# Fitting two helices against a UPF0102 protein

Near the end of a helix in the UPF0102 protein SAMN06296020_103104, from Clostridiaceae, sits an isoleucine that both helices of our starting binder leaned on. Leucines extend this greasy patch, and charged and polar side chains surround it.

The target: MNQVTGKAGEQAALKHLIENGYQLVHRNYRCRLGEVDLIMRREKMLIFVEVKTRKSTQYGLPRESVTYAKQKKIYQIAQQYIQRYRINHLLFRFDVIEILCKNGEEQINHIENAFFFNG

The starting binder, a 69-residue miniprotein: MSELERQYAAVLRLIPKVIIKINKATDELMKAKDGGKKRFWKRRISRLLKIFEKYMNEAERLEKLIKAQ

Predicted starting complex, target first:
Amino acid sequence: MNQVTGKAGEQAALKHLIENGYQLVHRNYRCRLGEVDLIMRREKMLIFVEVKTRKSTQYGLPRESVTYAKQKKIYQIAQQYIQRYRINHLLFRFDVIEILCKNGEEQINHIENAFFFNG
Amino acid sequence: MSELERQYAAVLRLIPKVIIKINKATDELMKAKDGGKKRFWKRRISRLLKIFEKYMNEAERLEKLIKAQ
């Protein structure tokens, strides 16, 4: 079984972030609460990244983006991560990277501060 | 410790090392001021990312084999 689209999307997102100066902290961080696709750092900012891969805009829009339940879960994972590794001196934010695969080309849409928790 | 578990532990020790190399190369790319240096660091980052992906895939493969025992 080939899981190319999910992994390929995450690899493309990681390459994009690295080439734009983000530092890799963790890939596919998993804990009891769930998982986060990428954890990156840029200067004093810790960025938790969700990657969404689409094959074509003809079949759907990324309107089924990160749900409230998923946003809450990612927030909880972020809190657990920060506590576990004692990262109290960094700001943090939540990003979404959309990978659109169209006609053999990848288009990357990096959405900074895609969601917030606790209003 | 089984041979699979030994291999798994070895791969897990390599992953943080390659991440450090990737992050150092990222810093060098951001500092580079001429196109030649930028191309050099981009190529190195590309190679390091391929190695990182190889280690991540191998760790996943070994983990599945160990759990299937």
């Amino acid at each position: 079984m080939n899981q190319v689209t999910g992994k390929a999307g995450e690899q493309a997102a990681l390459k994009h972030l690295i080439e734009n100066g983000y530092q890799l902290v963790h890939r596919n961080y998993r804990c009891r609460l769930g998982e986060v696709d990428l954890i990156m750092r840029r200067e004093k900012m810790l960025i938790f990244v969700e990657v969404k891969t689409r094959k074509s805009t003809q079949y759907g829009l990324p309107r089924e983006s990160v749900t409230y339940a998923k946003q809450k879960k990612i927030y909880q994972i972020a809190q657990q991560y920060i506590q576990r590794y004692r990262i109290n001196h960094l700001l943090f934010r939540f990003d979404v990277i959309e990978i659109l695969c169209k006609n053999g080309e990848e288009q990357i849409n990096h959405i900074e501060n895609a969601f917030f928790f606790n209003g | 410790m089984s041979e699979l578990e030994r291999q798994y532990a070895a791969v897990l020790r390599l992953i943080p090392k390659v991440i450090i190399k990737i992050n150092k190369a990222t810093d060098e790319l951001m500092k580079a001021k001429d196109g030649g240096k930028k191309r050099f660091w981009k190529r190195r980052i590309s190679r390091l990312l391929k190695i990182f992906e190889k280690y991540m895939n191998e760790a996943e493969r070994l983990e599945k084999l160990i759990k299937a025992q």

That isoleucine is the target's I18. The binder's first helix ran across it toward the strand carrying Q23 and L24, while the second lay against the target's L14, K15, Q11, R27 and K7.

A script chose the substitutions, and each trial was built on the best design so far, called the template. All structures and binding effects here are computed, and confirming them would take experiments.

## Trial 1: V11T and E53A

The binder's V11, on the first helix, had no steady contact with the target, while E53, on the second, rested against the target's Q11. Together, V11T and E53A likely made a far looser binder than the template. No reliable pose emerged. Alanine may have been too short to reach Q11, or threonine may have unsettled the binder's fold.

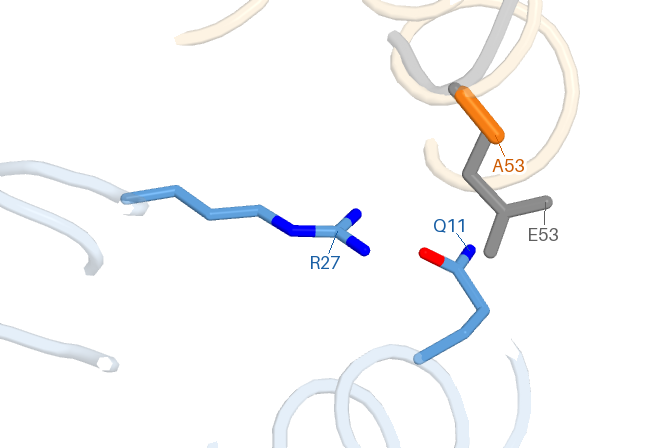
E53A near the target's Q11 and R27, with the old side chain in gray, the new one in orange and target residues in blue. Only one of the repeated predictions is pictured each time, with dashes for its possible hydrogen bonds; the text follows the consensus of the predictions, so the two can differ.

## Trial 2: I19T

The binder's I19 lay against the target's L24. The I19T substitution was predicted to spare affinity, and with no clear gain the template stayed. Threonine kept the L24 contact. Like isoleucine, it branches at the beta carbon, which may have preserved the fit despite its smaller size.

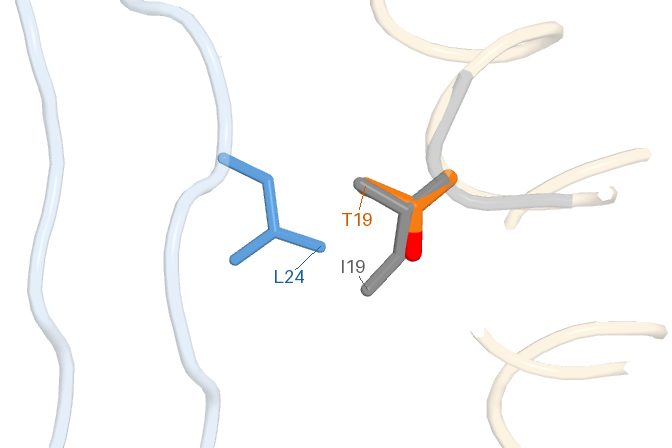
I19T beside the target's L24.

## Trial 3: I22Y and D27L

On the first helix, I22 touched the target's I18 and D27 hydrogen-bonded to its Q23. Engineered into the template, I22Y and D27L loosened predicted binding. The variant had no dependable pose. Tyrosine could have crowded I18, and leucine's side chain cannot hydrogen-bond, so either might have been responsible.

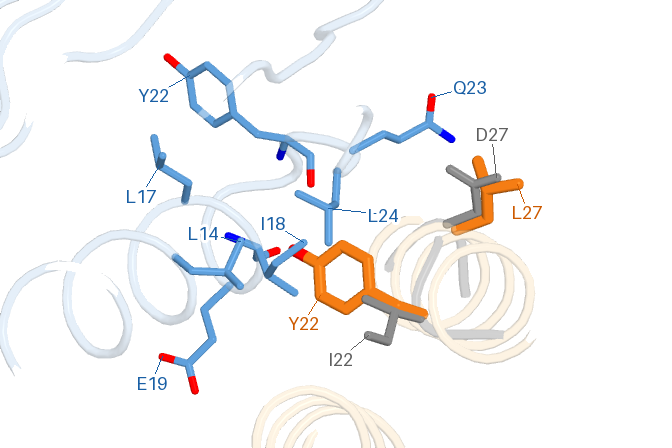
I22Y and D27L laid onto the template's pose, near the target's I18, Q23 and L24.

## Trial 4: F52H

The binder's F52, on the second helix, nestled among the target's L14, L24 and R27. With F52H in place, the binder was predicted to outbind the template, and it became the new one. Histidine kept L24 and R27 but gave up L14. A smaller, more polar ring may suit a spot where hydrophobic surface meets an arginine, though the contacts alone do not explain the gain.

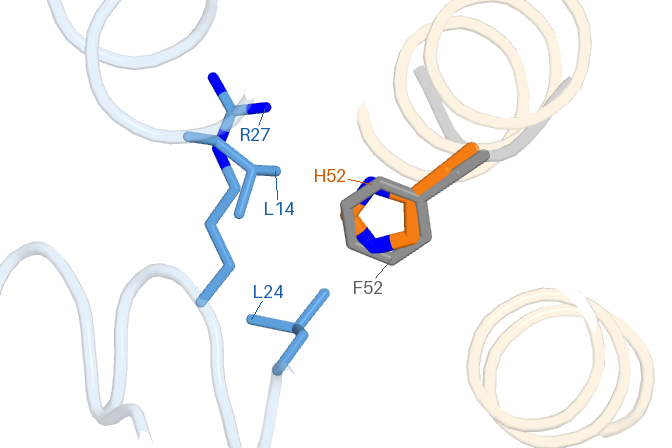
F52H among the target's L14, L24 and R27.

## Trial 5: E53Q

The binder's E53 still rested on the target's Q11. E53Q likely made the binder looser than the template, and was dropped. Glutamine kept Q11 and added a hydrogen bond to the target's R27, but the neighboring H52 lost touch with L24. That slip, or the loss of negative charge near the target's basic residues, may have outweighed the new bond.

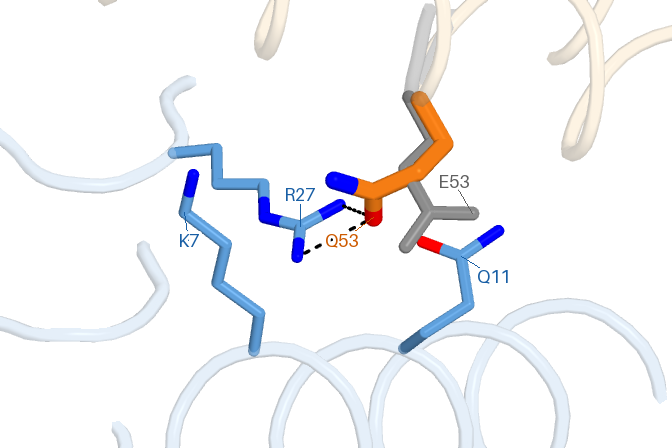
E53Q with the target's K7, Q11 and R27.

## Trial 6: L49I and N57E

The binder's L49 sat against the target's L14 and K15 and made a backbone hydrogen bond to Q11, while N57 only grazed K7. The L49I and N57E substitutions severely compromised predicted affinity. The model could not place the variant with confidence. Moving leucine's branch closer to the backbone may have spoiled a close fit, but the added glutamate cannot be ruled out.

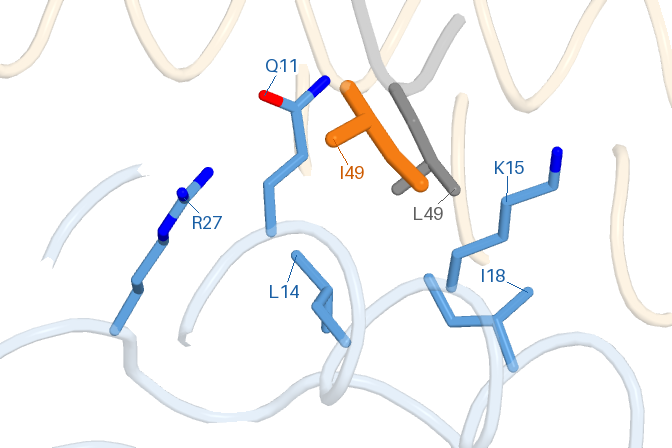
L49I amid the target's Q11, L14, K15, I18 and R27.

## Trial 7: I22W and T26Y

The binder's I22 and T26, a helical turn apart, both touched the target's I18, and T26 also met G21. Introduced together, I22W and T26Y greatly loosened modelled binding. No convincing complex formed. Glycine lets a neighboring helix approach closely, and two large rings probably needed more room than this surface offered.

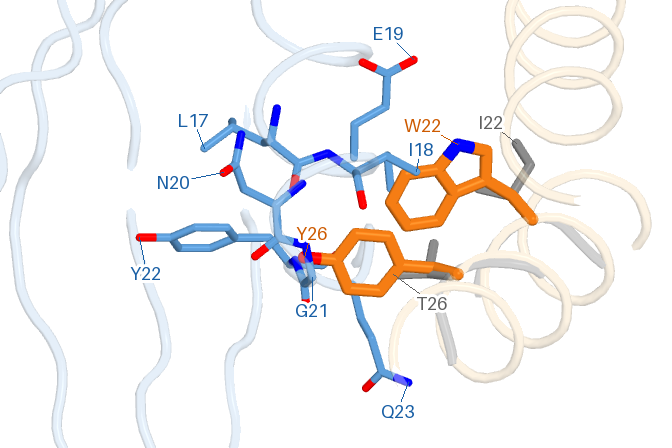
I22W and T26Y laid onto the template's pose, around the target's I18 and G21.

## Trial 8: I19T and H52M

The binder's I19 and H52 reached the target's L24 from different helices, with H52 also against R27. With I19T and H52M in place, the binder appeared to fall far short of the template in predicted affinity.

Threonine held on to L24, but methionine only brushed L24 and R27, and the binder's L29 lost the target's E19. Since I19T alone had been neutral on the starting design, suspicion falls on methionine, whose flexible chain may be a poor stand-in for a flat ring. The two could also have interacted.

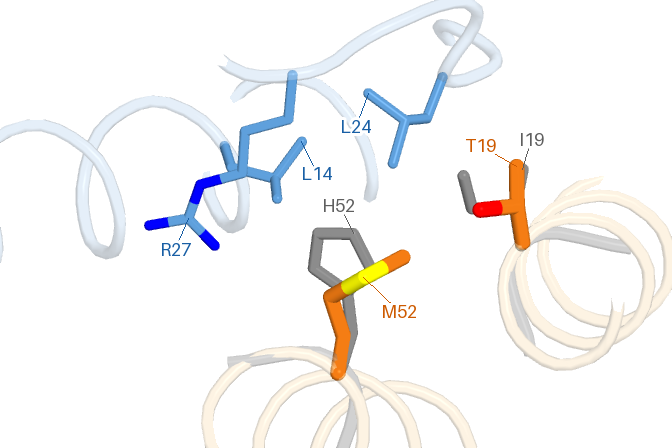
H52M and I19T around the target's L14, L24 and R27.

## Trial 9: N23D

The binder's N23 lay against the target's Q23 and hydrogen-bonded to the backbone of L24. N23D likely made a much looser binder than the template. It left no trustworthy pose. Asparagine can both donate and accept hydrogen bonds, whereas charged aspartate only accepts. The strand's backbone may need a donor here, and burying a charge against it would also be costly.

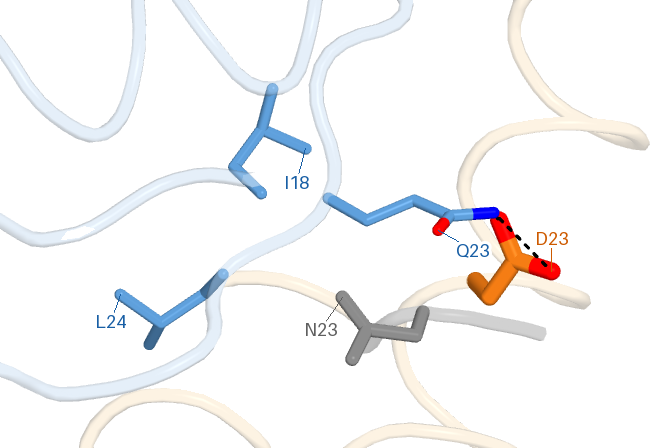
N23D near the target's I18, Q23 and L24.

## Trial 10: K50A and M56Q

On the second helix, K50 skimmed the target's Q11 and M56 leaned on R27. The K50A and M56Q substitutions boosted predicted affinity, and both joined the template. Alanine still only skimmed Q11, and glutamine stayed against R27. Removing a lysine may have eased repulsion from this basic face, while an amide may be a better neighbor for arginine. Neither was tested alone.

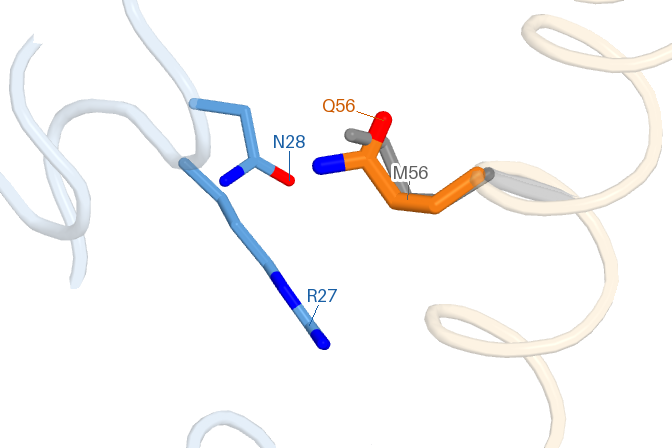
M56Q beside the target's R27 and N28.

## Trial 11: T26W and D27N

The binder's T26 covered the target's I18 and G21, next to the hydrogen bond from D27 to Q23. Built into the template, T26W and D27N sharply loosened predicted binding. The variant found no reliable position on the target. Asparagine could in principle still bond to Q23, so tryptophan's bulk seems the likelier cause, echoing trial 7, though neither trial isolated position 26.

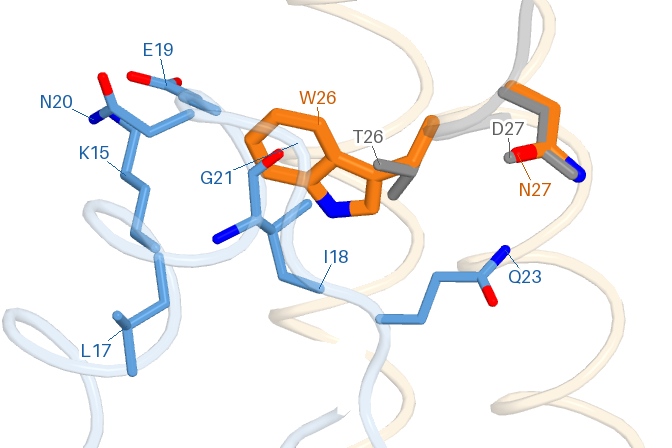
T26W and D27N laid onto the template's pose, near the target's I18, G21 and Q23.

## Trial 12: I19L

The binder's I19 remained against the target's L24. With I19L in place, the binder was predicted to underperform the template by a wide margin.

Leucine still touched L24, but contacts shifted elsewhere. The binder's I22 lost I18, and L49 traded K15 for I18 and moved its backbone hydrogen bond from Q11 to R27. M30 also picked up the target's E19. Leucine branches farther out than isoleucine or threonine, and that shape may have nudged the whole binder out of register.

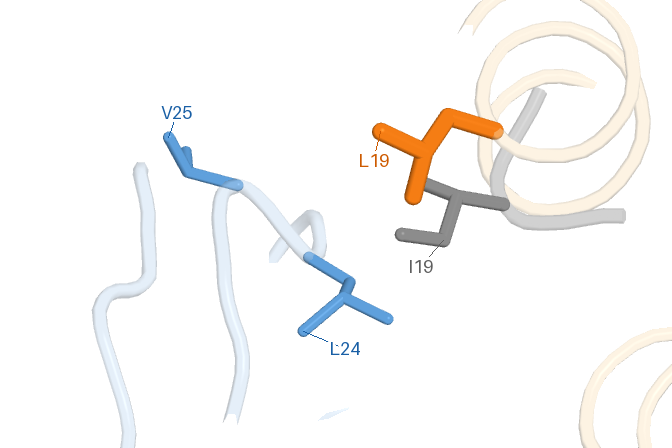
I19L beside the target's L24 and V25.

## Trial 13: I19T and S46K

The binder's I19 met the target's L24, while S46, on the second helix, made only glancing contact with K15. I19T and S46K likely made the binder far looser than the template. No pose could be assigned confidently. A lysine beside K15 would bring positive charges together, a plausible cause, although threonine may have been less welcome in this template than in the original.

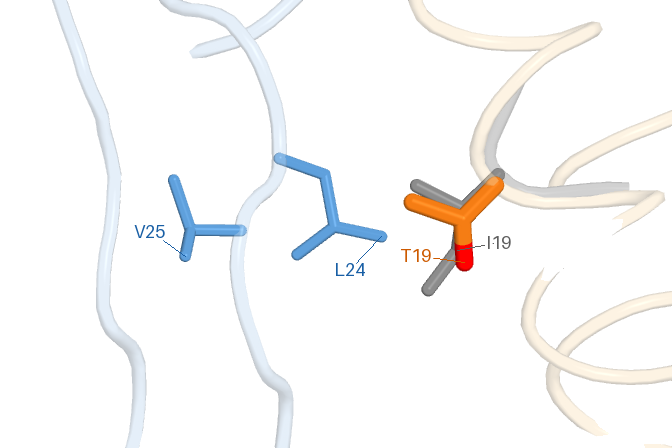
I19T with the target's L24 and V25.

## Trial 14: D27E and E60K

The binder's D27 hydrogen-bonded to the target's Q23, and E60 formed a salt bridge with K7. The D27E and E60K substitutions badly compromised computed affinity.

E27 kept the bond to Q23, but K60 lost the salt bridge and sat near the target's positively charged R30. Along the second helix, L49 and E53 let go of Q11, and H52 of L24. That pattern points toward the charge reversal, without proving it.

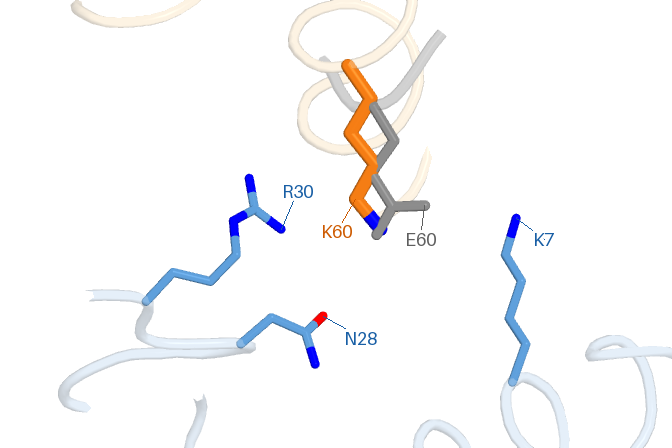
E60K near the target's K7, N28 and R30.

## Trial 15: P16E and S46D

The binder's P16, within the first helix, had no lasting target contact, and S46 just reached the target's K15. Engineered into the template, P16E and S46D tightened predicted binding, and both were carried forward.

D46 formed a salt bridge with K15, despite lying near the target's like-charged E19. This fits the suspected lysine repulsion in trial 13. E16 stayed clear of the target, but replacing proline may have steadied the helix, so the credit cannot be divided.

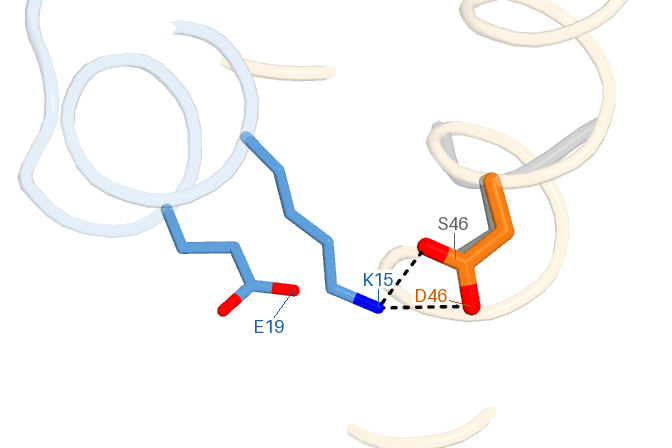
S46D with the target's K15 and E19.

## Trial 16: M30F

The binder's M30 lay over the target's N20 and G21. With M30F in place, the binder appeared to underperform the template in predicted affinity, and the substitution was not kept. Phenylalanine retained both contacts and added E19, but the binder's L29 lost its own contact with E19. The rigid ring may have displaced its neighbor at this polar helix end.

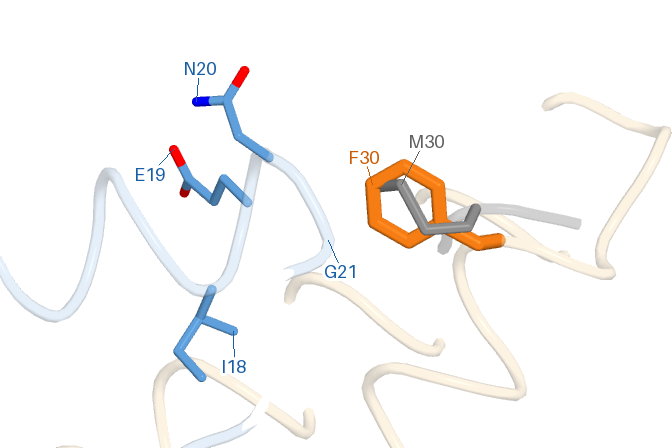
M30F against the target's I18, E19, N20 and G21.

## The final design

The best design came from trial 15 and carried P16E, S46D, K50A, F52H and M56Q. It was predicted to bind far better than the start, with a confidently modelled interface. In that complex, the binder's Q56 hydrogen-bonded to the backbone of the target's R27, N57 hydrogen-bonded to K7, and E63 formed a salt bridge with R30.

The final sequence: MSELERQYAAVLRLIEKVIIKINKATDELMKAKDGGKKRFWKRRIDRLLAIHEKYQNEAERLEKLIKAQ

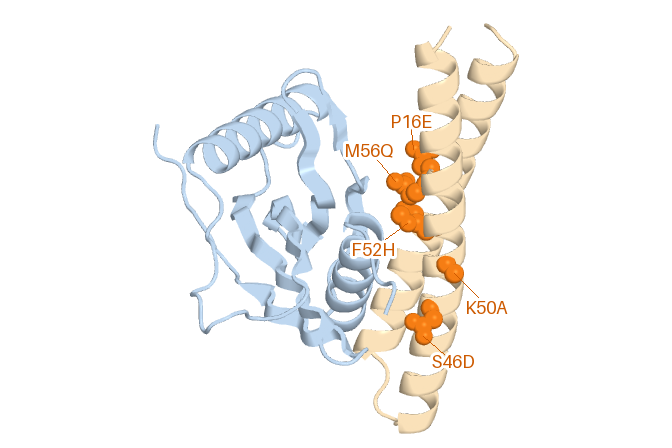
The final complex, with the target in pale blue, the binder in pale orange and side chains that differ from the start as orange spheres.

## What this target wants

The predictions favor modest side chains over the target's L14, I18, G21 and L24. On the binder, that means isoleucine at 19, 22 and 45, threonine at 26 and leucine at 49. Beside them, they favor asparagine at 23 for the strand backbone, with aspartate retained at 27 for Q23, and histidine at 52 against L24 and R27.

Along the second helix, the models favor acidic and polar partners for the target's basic residues: aspartate at 46 for K15, glutamine at 56 for R27 and glutamate at 60 for K7, with glutamate also at 53 beside Q11. Several of these preferences rest on paired substitutions and are tentative.

The predictions argue against aromatic bulk at binder positions 22, 26 and 30, and against lysine at 46 or 60. They also warn against assuming that similar residues are interchangeable, since I19L, N23D and E53Q each lowered predicted affinity alone.